# A nanobody against a nucleotidyl transferase domain protein

The surface this nanobody covered was a helical face, with neighboring strands and loops, on a polymerase nucleotidyl transferase domain-containing protein from the TACK group of archaea. All structures and binding effects here were computed, and none was measured.

The target, possibly one domain of a larger protein: MDEVKLFGSFARGDYAEGSDLDLVVVSRDWEGVNYVERLSLLYKLWDKPLDANFIPLTPEELAERLEASVTLKDASKYWITIYRRDRRREQ

The starting nanobody: QVQLAESGGGLVQPGGSLRLSCSASGGTSGIVAEGWYRQAPGKQRELVASIALPPNKITNYADSVKGRFTISRDNVEKRVYLEMNNLKPEDTAVYYCNALTRSGKYWGQGTQVTVSS

This is the structural model for those sequences.
């Protein structure tokens, strides 16, 4: 399931002019795609006037990195899910 | 424009070690990630290791090099290193430094690494 999580100064509310958005981009579609290619794709698709820093991970990679990365562990305490793919339930 | 220069390649015996270095110059303020790729004869170029620049600093490695190779960045010297230990003949390739910017990728000229008994 695809999600986007905002962290950093914009999520904390302490951003300044020129601050970048910090975004964790969670998708199973990253499986089999190397990290640099994930970044390259996201920057090609990004058309907003603000700059962004992306962390593109699969759900499994995010879970693993939350145990190992101080930066992501700290971010997870306050990050905001700003997008979640709405796959409506089919009954 | 970003210019990249690799150094540290060479001939080494199996089990040996090498340290590759990459310096970046020119319009380096837009770099978001740096990495090392390699290309062996007759094969496609593959990502070996990458490091994202601050704030995220995430490192990634190809499965074939995990535990043997370490990528790091010296923020003062603005250099990226690849520390290669326990080298194997299958590590023989031309190694390329890469920088990803928001507008595109930049490549070094490559440095040959040969692991042979």
């Amino acid at each position: 399931m695809d999600e986007v999580k905002l962290f950093g100064s914009f999520a904390r509310g302490d951003y300044a002019e020129g601050s970048d958005l910090d975004l964790v981009v969670v998708s199973r579609d990253w499986e089999g795609v190397n990290y640099v290619e994930r970044l390259s794709l996201l920057y090609k698709l990004w058309d907003k006037p603000l700059d962004a820093n992306f962390i593109p991970l699969t759900p499994e990679e995010l879970a693993e990195r939350l145990e190992a990365s101080v930066t992501l562990k700290d971010a997870s305490k306050y990050w905001i899910t700003i997008y979640r793919r709405d796959r409506r339930r089919e009954q | 424009q970003v210019q990249l220069a690799e150094s540290g390649g060479g001939l080494v015996q199996p089990g040996g070690s090498l340290r590759l270095s990459c310096s970046a110059s020119g319009g380096t303020s837009g770099i978001v990630a740096e990495g090392w790729y390699r290309q062996a004869p007759g094969k496609q170029r593959e990502l070996v290791a990458s490091i994202a620049l601050p704030p995220n600093k995430i490192t990634n490695y190809a499965d074939s090099v995990k535990g043997r190779f370490t990528i790091s960045r010296d923020n003062v010297e603005k250099r990226v290193y690849l520390e290669m230990n326990n080298l194997k003949p299958e590590d023989t390739a031309v190694y390329y430094c890469n920088a990803l910017t928001r507008s595109g990728k930049y490549w070094g000229q490559g440095t040959q690494v040969t692991v042979s008994s």

Residues are numbered sequentially along each chain, not by an antibody scheme. At the start, binder V32 and R102 lay against target Y43, binder L100 rested on the same helix, and binder K105 paired with target E37. CDR2 reached target Y35, N53, I55 and R65. Every replacement was made in the binder, on the best design so far.

## The CDR loops

The predicted affinity conferred by V32R+I58Q+L100I trailed that of the starting design. Originally, CDR1's V32 packed against target Y43, CDR2's I58 against target Y35 and I55, and CDR3's L100 against target V36, L39 and S40. The mutant had no reliable pose. Making nonpolar contacts polar and reshaping the leucine could each have hurt, but their effects could not be separated.

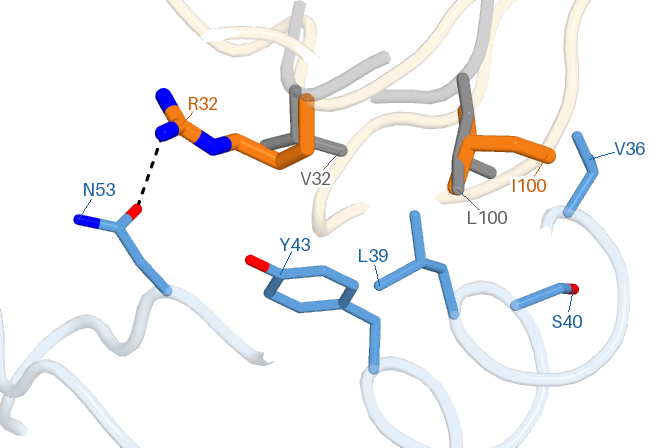
L100I and V32R near target V36, L39, S40 and Y43, with old side chains gray, new ones orange and target residues blue. Dashes in these pictures mark polar contacts in a single prediction; the text counts only contacts that most of the models share.

In silico, G104D raised affinity over the starting design, and it was carried forward. Neither glycine nor aspartate at this CDR3 position touched the target consistently, so the contacts did not explain the gain.

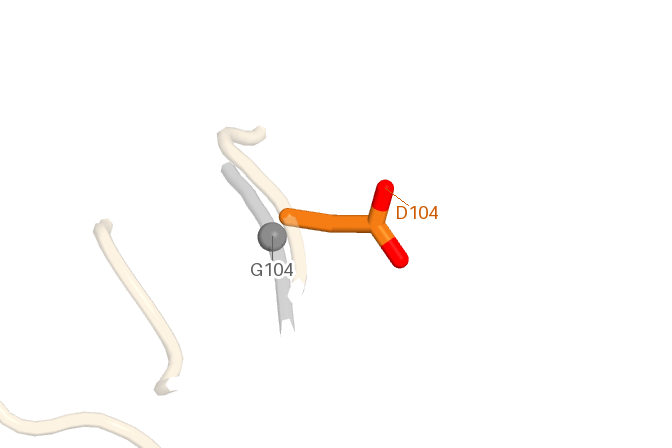
G104D, with no target residue close enough to be drawn.

## CDR2 and the target's strands

Predicted binding after P55L was better than that of the best design so far, and the leucine was kept. The CDR2 proline had only grazed target D22 and N53, whereas leucine packed against target F7, I55 and L72. Binder P54 also settled onto target N53 and I55, while binder N56 left target I55. The longer side chain probably helped by burying a hydrophobic patch beyond proline's reach.

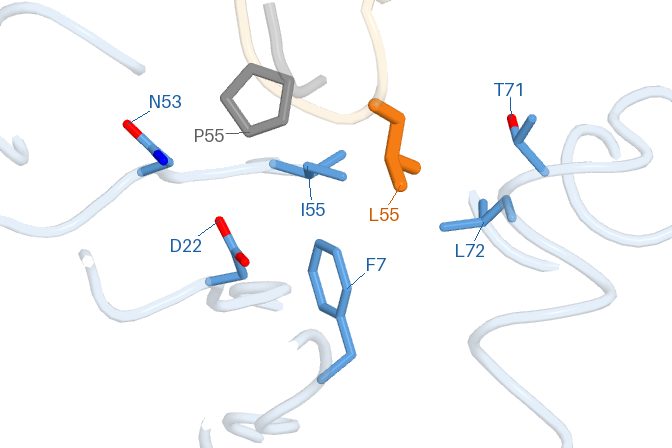
P55L with target F7, D22, N53, I55 and L72.

The P54R mutant was a weaker predicted binder than the best design so far. Proline had packed against target N53 and I55, but arginine retained only N53. Binder L55 lost target L72 and binder I58 lost target Y35. Binder N56 gained packing and a hydrogen bond with target T71, which apparently did not make up for the lost nonpolar contact.

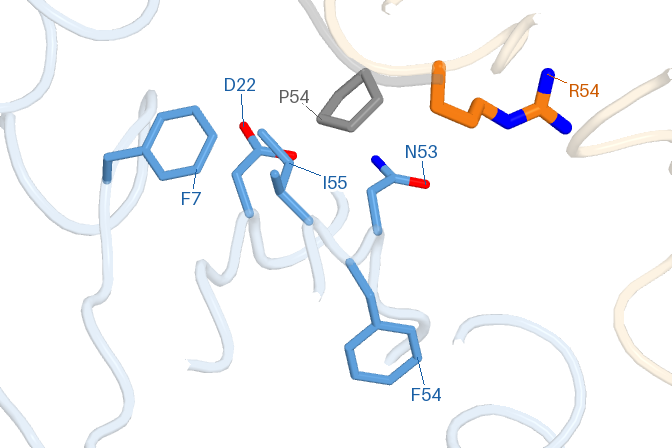
P54R with target F7, D22, N53 and I55.

Judged against the best design so far, P54F diminished predicted binding. Phenylalanine kept proline's partners, target N53 and I55, and added target F7. However, the neighboring binder L55 came away from target I55 and L72, suggesting that the ring gained its contact at the leucine's expense.

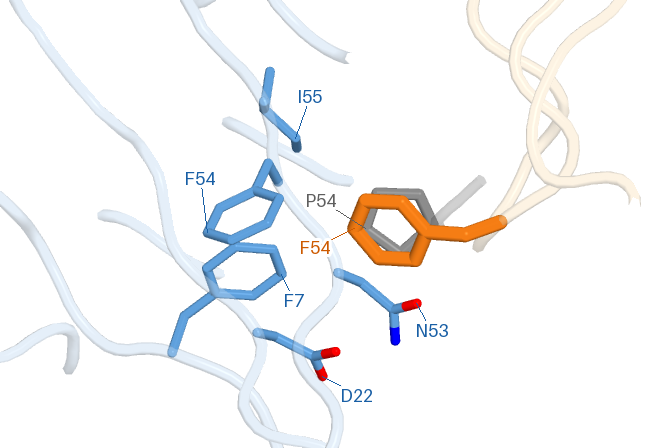
P54F with target F7, N53 and I55.

Applied to the best design so far, L55I was predicted to disfavor binding. The isoleucine still touched target F7 and I55 but exchanged target L72 for T71, to which binder N56 also formed a hydrogen bond. Isoleucine branches closer to the backbone than leucine, so shape probably mattered here as well as hydrophobicity.

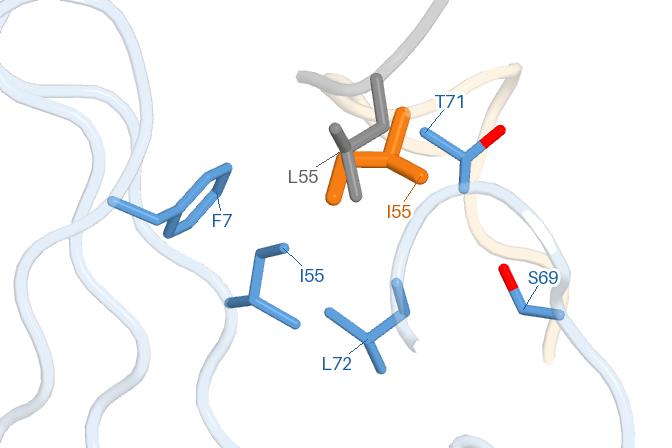
L55I with target F7, I55, T71 and L72.

## The helical face and its edges

The computed affinity conferred by L100R fell far below that of the best design so far. Leucine had sat on target V36, L39 and S40, and with arginine no dependable pose emerged. A long, charged side chain was probably a poor match for this largely nonpolar stretch of helix.

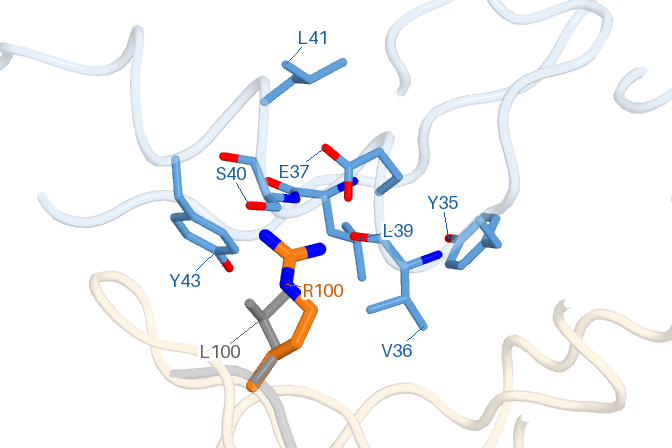
L100R laid onto the earlier design's pose, near target V36, L39 and S40.

In silico, A52T+P54R+I58F lowered affinity relative to the best design so far. Within CDR2, T52 brushed target Y35 and L39 as alanine had, and R54 again kept target N53 but not I55. F58 retained target Y35 and I55 and added R65 and L72. Meanwhile, binder L55 lost target L72, and binder R102 lost a hydrogen bond to target N53. Broader packing at one position did not ensure a better whole, and no single replacement could be blamed.

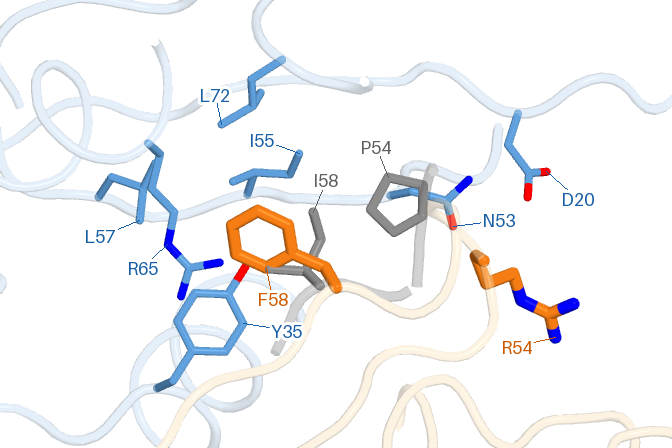
I58F and P54R with target Y35, N53, I55, R65 and L72.

Modelled binding after L100V was much worse than that of the best design so far. Where leucine had packed against target V36, L39 and S40, valine merely skimmed V36 and S40. Binder L55 also lost target L72. Valine is nonpolar but a carbon shorter, so this site seemed to need leucine's reach too.

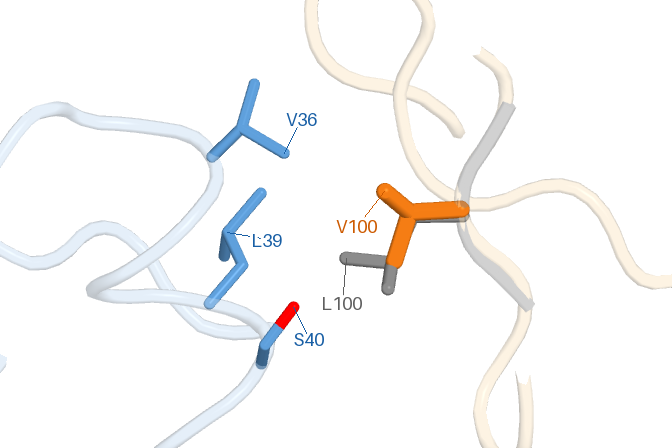
L100V with target V36, L39 and S40.

The R102V mutant was a far weaker predicted binder than the best design so far. This CDR3 arginine had formed a salt bridge with target D20, packed against target Y43 and D51, and hydrogen-bonded to target N53. With valine, the complex could not be placed with confidence. Arginine's long stem and charged tip likely suited an aromatic ring beside acidic residues, and valine offered neither feature.

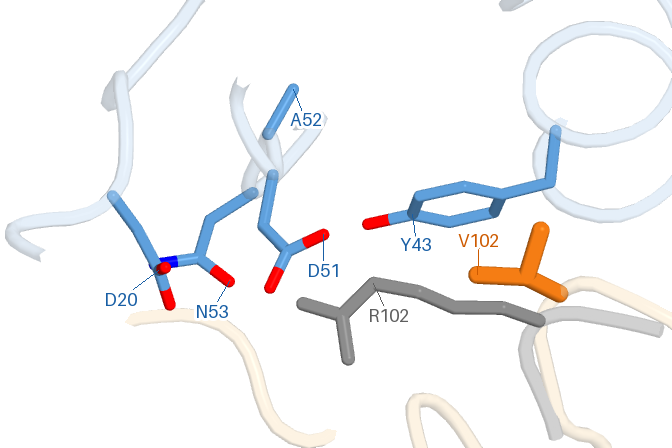
R102V with target D20, Y43, D51 and N53.

## Small binder residues facing the helix

Judged against the best design so far, S50R sharply reduced predicted binding. The CDR2 serine had made only light contact with target Y35 and V36, and the mutant gave no trustworthy pose. Light contact need not mean spare room, and arginine may have crowded the helix.

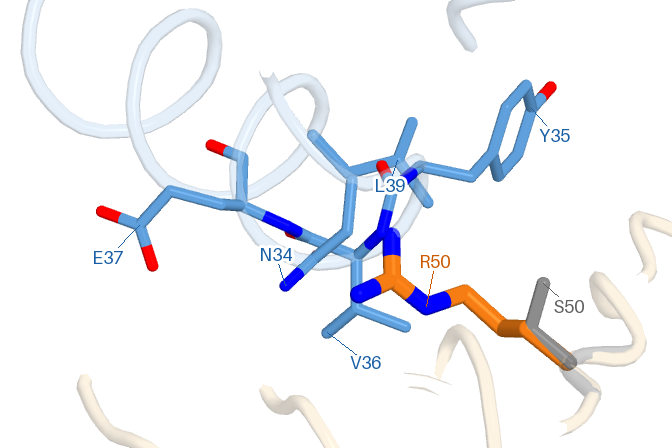
S50R laid onto the earlier design's pose, near target Y35 and V36.

Applied to the best design so far, A33L strongly disfavored modelled binding. The CDR1 alanine had just reached target L39, and leucine left the pose uncertain. Although a leucine pair is chemically compatible, the larger side chain probably did not fit.

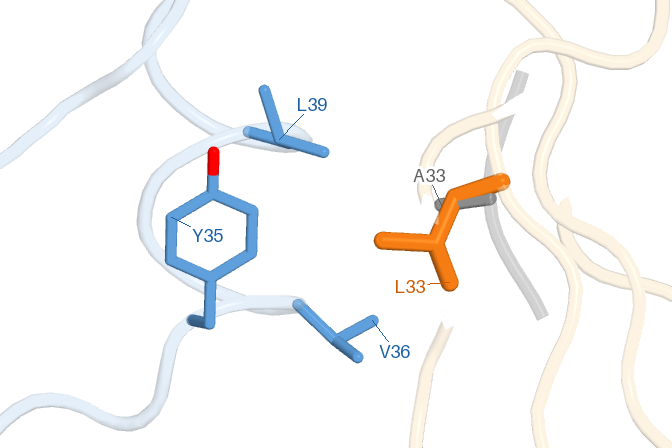
A33L with target Y35, V36 and L39.

The expected affinity conferred by A52F trailed that of the best design so far by a wide margin. This CDR2 alanine had lightly touched target Y35 and L39, and no convincing pose was found with phenylalanine. Threonine had sat here much as alanine did, albeit in a weaker combination, so a full ring likely exceeded the available space.

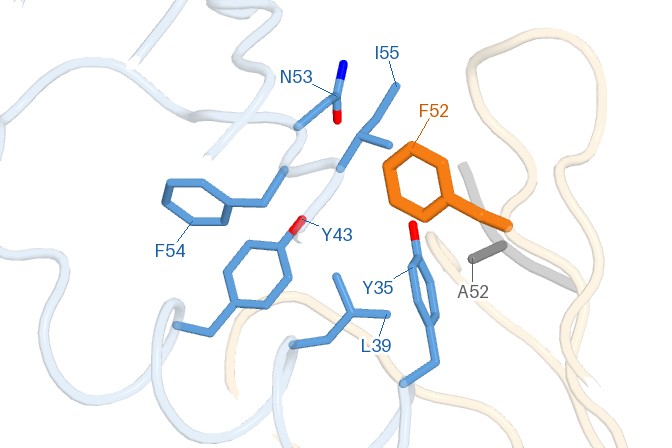
A52F with target Y35, L39, Y43 and I55.

In silico, A33K lowered affinity greatly relative to the best design so far. In place of alanine's faint contact with target L39, lysine made a salt bridge with target D51 and hydrogen bonds to target N53 and the backbone of target A52. These formed in a different pose, however, so they were not simple additions to the existing interface. As with leucine, the original arrangement seemed unable to accommodate a large residue here.

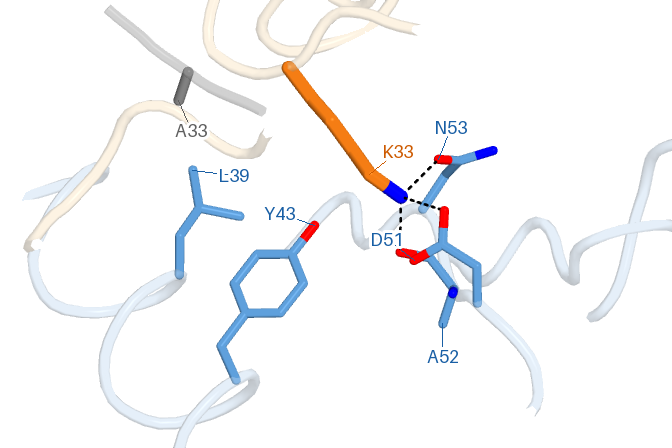
A33K with target L39, D51, A52 and N53.

## Contacts spread across the interface

Predicted binding after V32S+T59S+K105L was far worse than that of the best design so far. Binder V32 had packed against target Y43, T59 had made a backbone hydrogen bond to target R65, and K105 had formed a salt bridge with target E37. The mutant's pose was unreliable. Serine can still make a backbone bond, so reduced packing at 32 and lost charge at 105 were the likelier causes, though neither was tested alone.

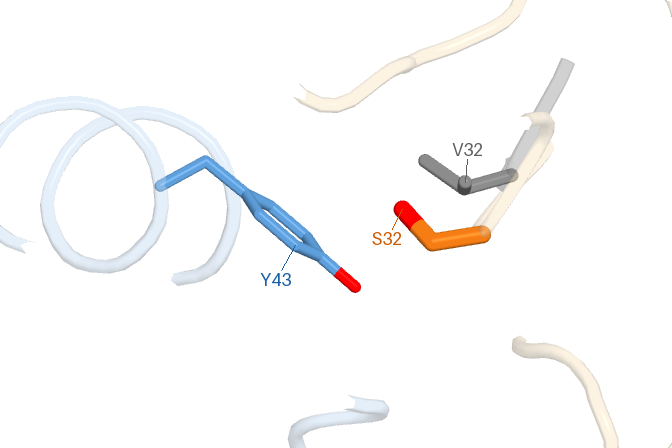
V32S beside target Y43.

The P54R+I58F+N98L mutant was a stronger predicted binder than the best design so far, and all three replacements were kept. Where proline had packed against target N53 and I55, R54 kept N53 and formed a salt bridge with target D20, which binder R102 gave up. F58 extended isoleucine's packing on target Y35 and I55 to R65 and L72, while binder L55 exchanged target L72 for D22 and N53. In CDR3, N98 had hardly reached target V36. L98 packed against it, as did binder framework residue Y37, while binder L100 let it go.

P54R+I58F had fared worse alongside A52T, so the difference could have come from adding L98, retaining alanine at 52, or both. The gain belonged to the combination.

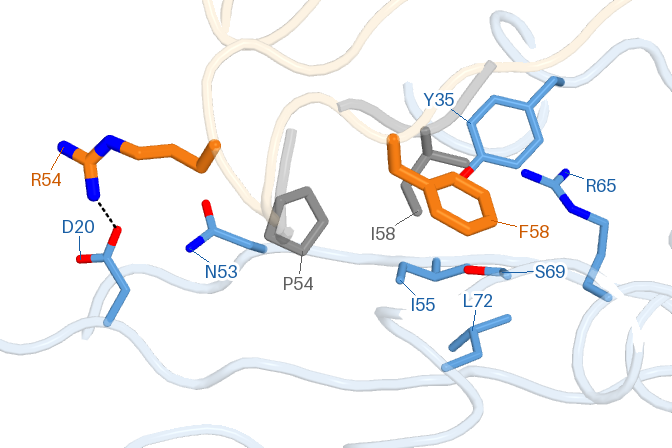
I58F and P54R with target D20, Y35, N53, I55, R65 and L72.

## What the target wants from a binder

The best design overall carried P54R+P55L+I58F+N98L+G104D. Its predicted binding was far better than that of the start, and its interface was modelled with confidence.

Its sequence: QVQLAESGGGLVQPGGSLRLSCSASGGTSGIVAEGWYRQAPGKQRELVASIALRLNKFTNYADSVKGRFTISRDNVEKRVYLEMNNLKPEDTAVYYCLALTRSDKYWGQGTQVTVSS

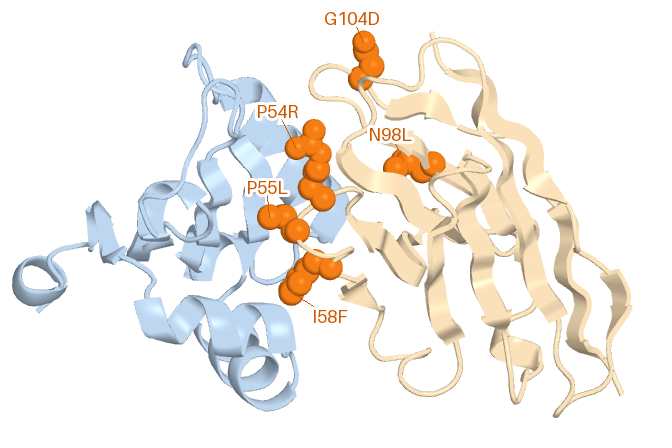
The whole final complex, with the target pale blue, the binder pale orange and side chains that differ from the start as orange spheres.

The predictions favored well-fitted nonpolar side chains: leucine at binder position 55 for target F7 and I55, and leucine at 100 for target L39 and S40. Phenylalanine at 58 and leucine at 98 extended the packing around target Y35, L72 and V36, but were supported only in combination. Binder V32 covered target Y43, and framework L47 lay against target N34, Y35 and V36.

Positive charge was favored where it met an acid, above all binder R102 beside target D51 and Y43. Binder K105 paired with target E37, and R54 with target D20, although P54R alone was unfavorable. Binder N56 hydrogen-bonded to target T71, and binder T59 and N60 to target R65. Aspartate at 104 was preferred without a contact to explain it.

The predictions argued against large side chains at binder positions 33, 50 and 52, isoleucine at 55, valine or arginine at 100, valine at 102, and new contacts that cost neighboring residues their packing.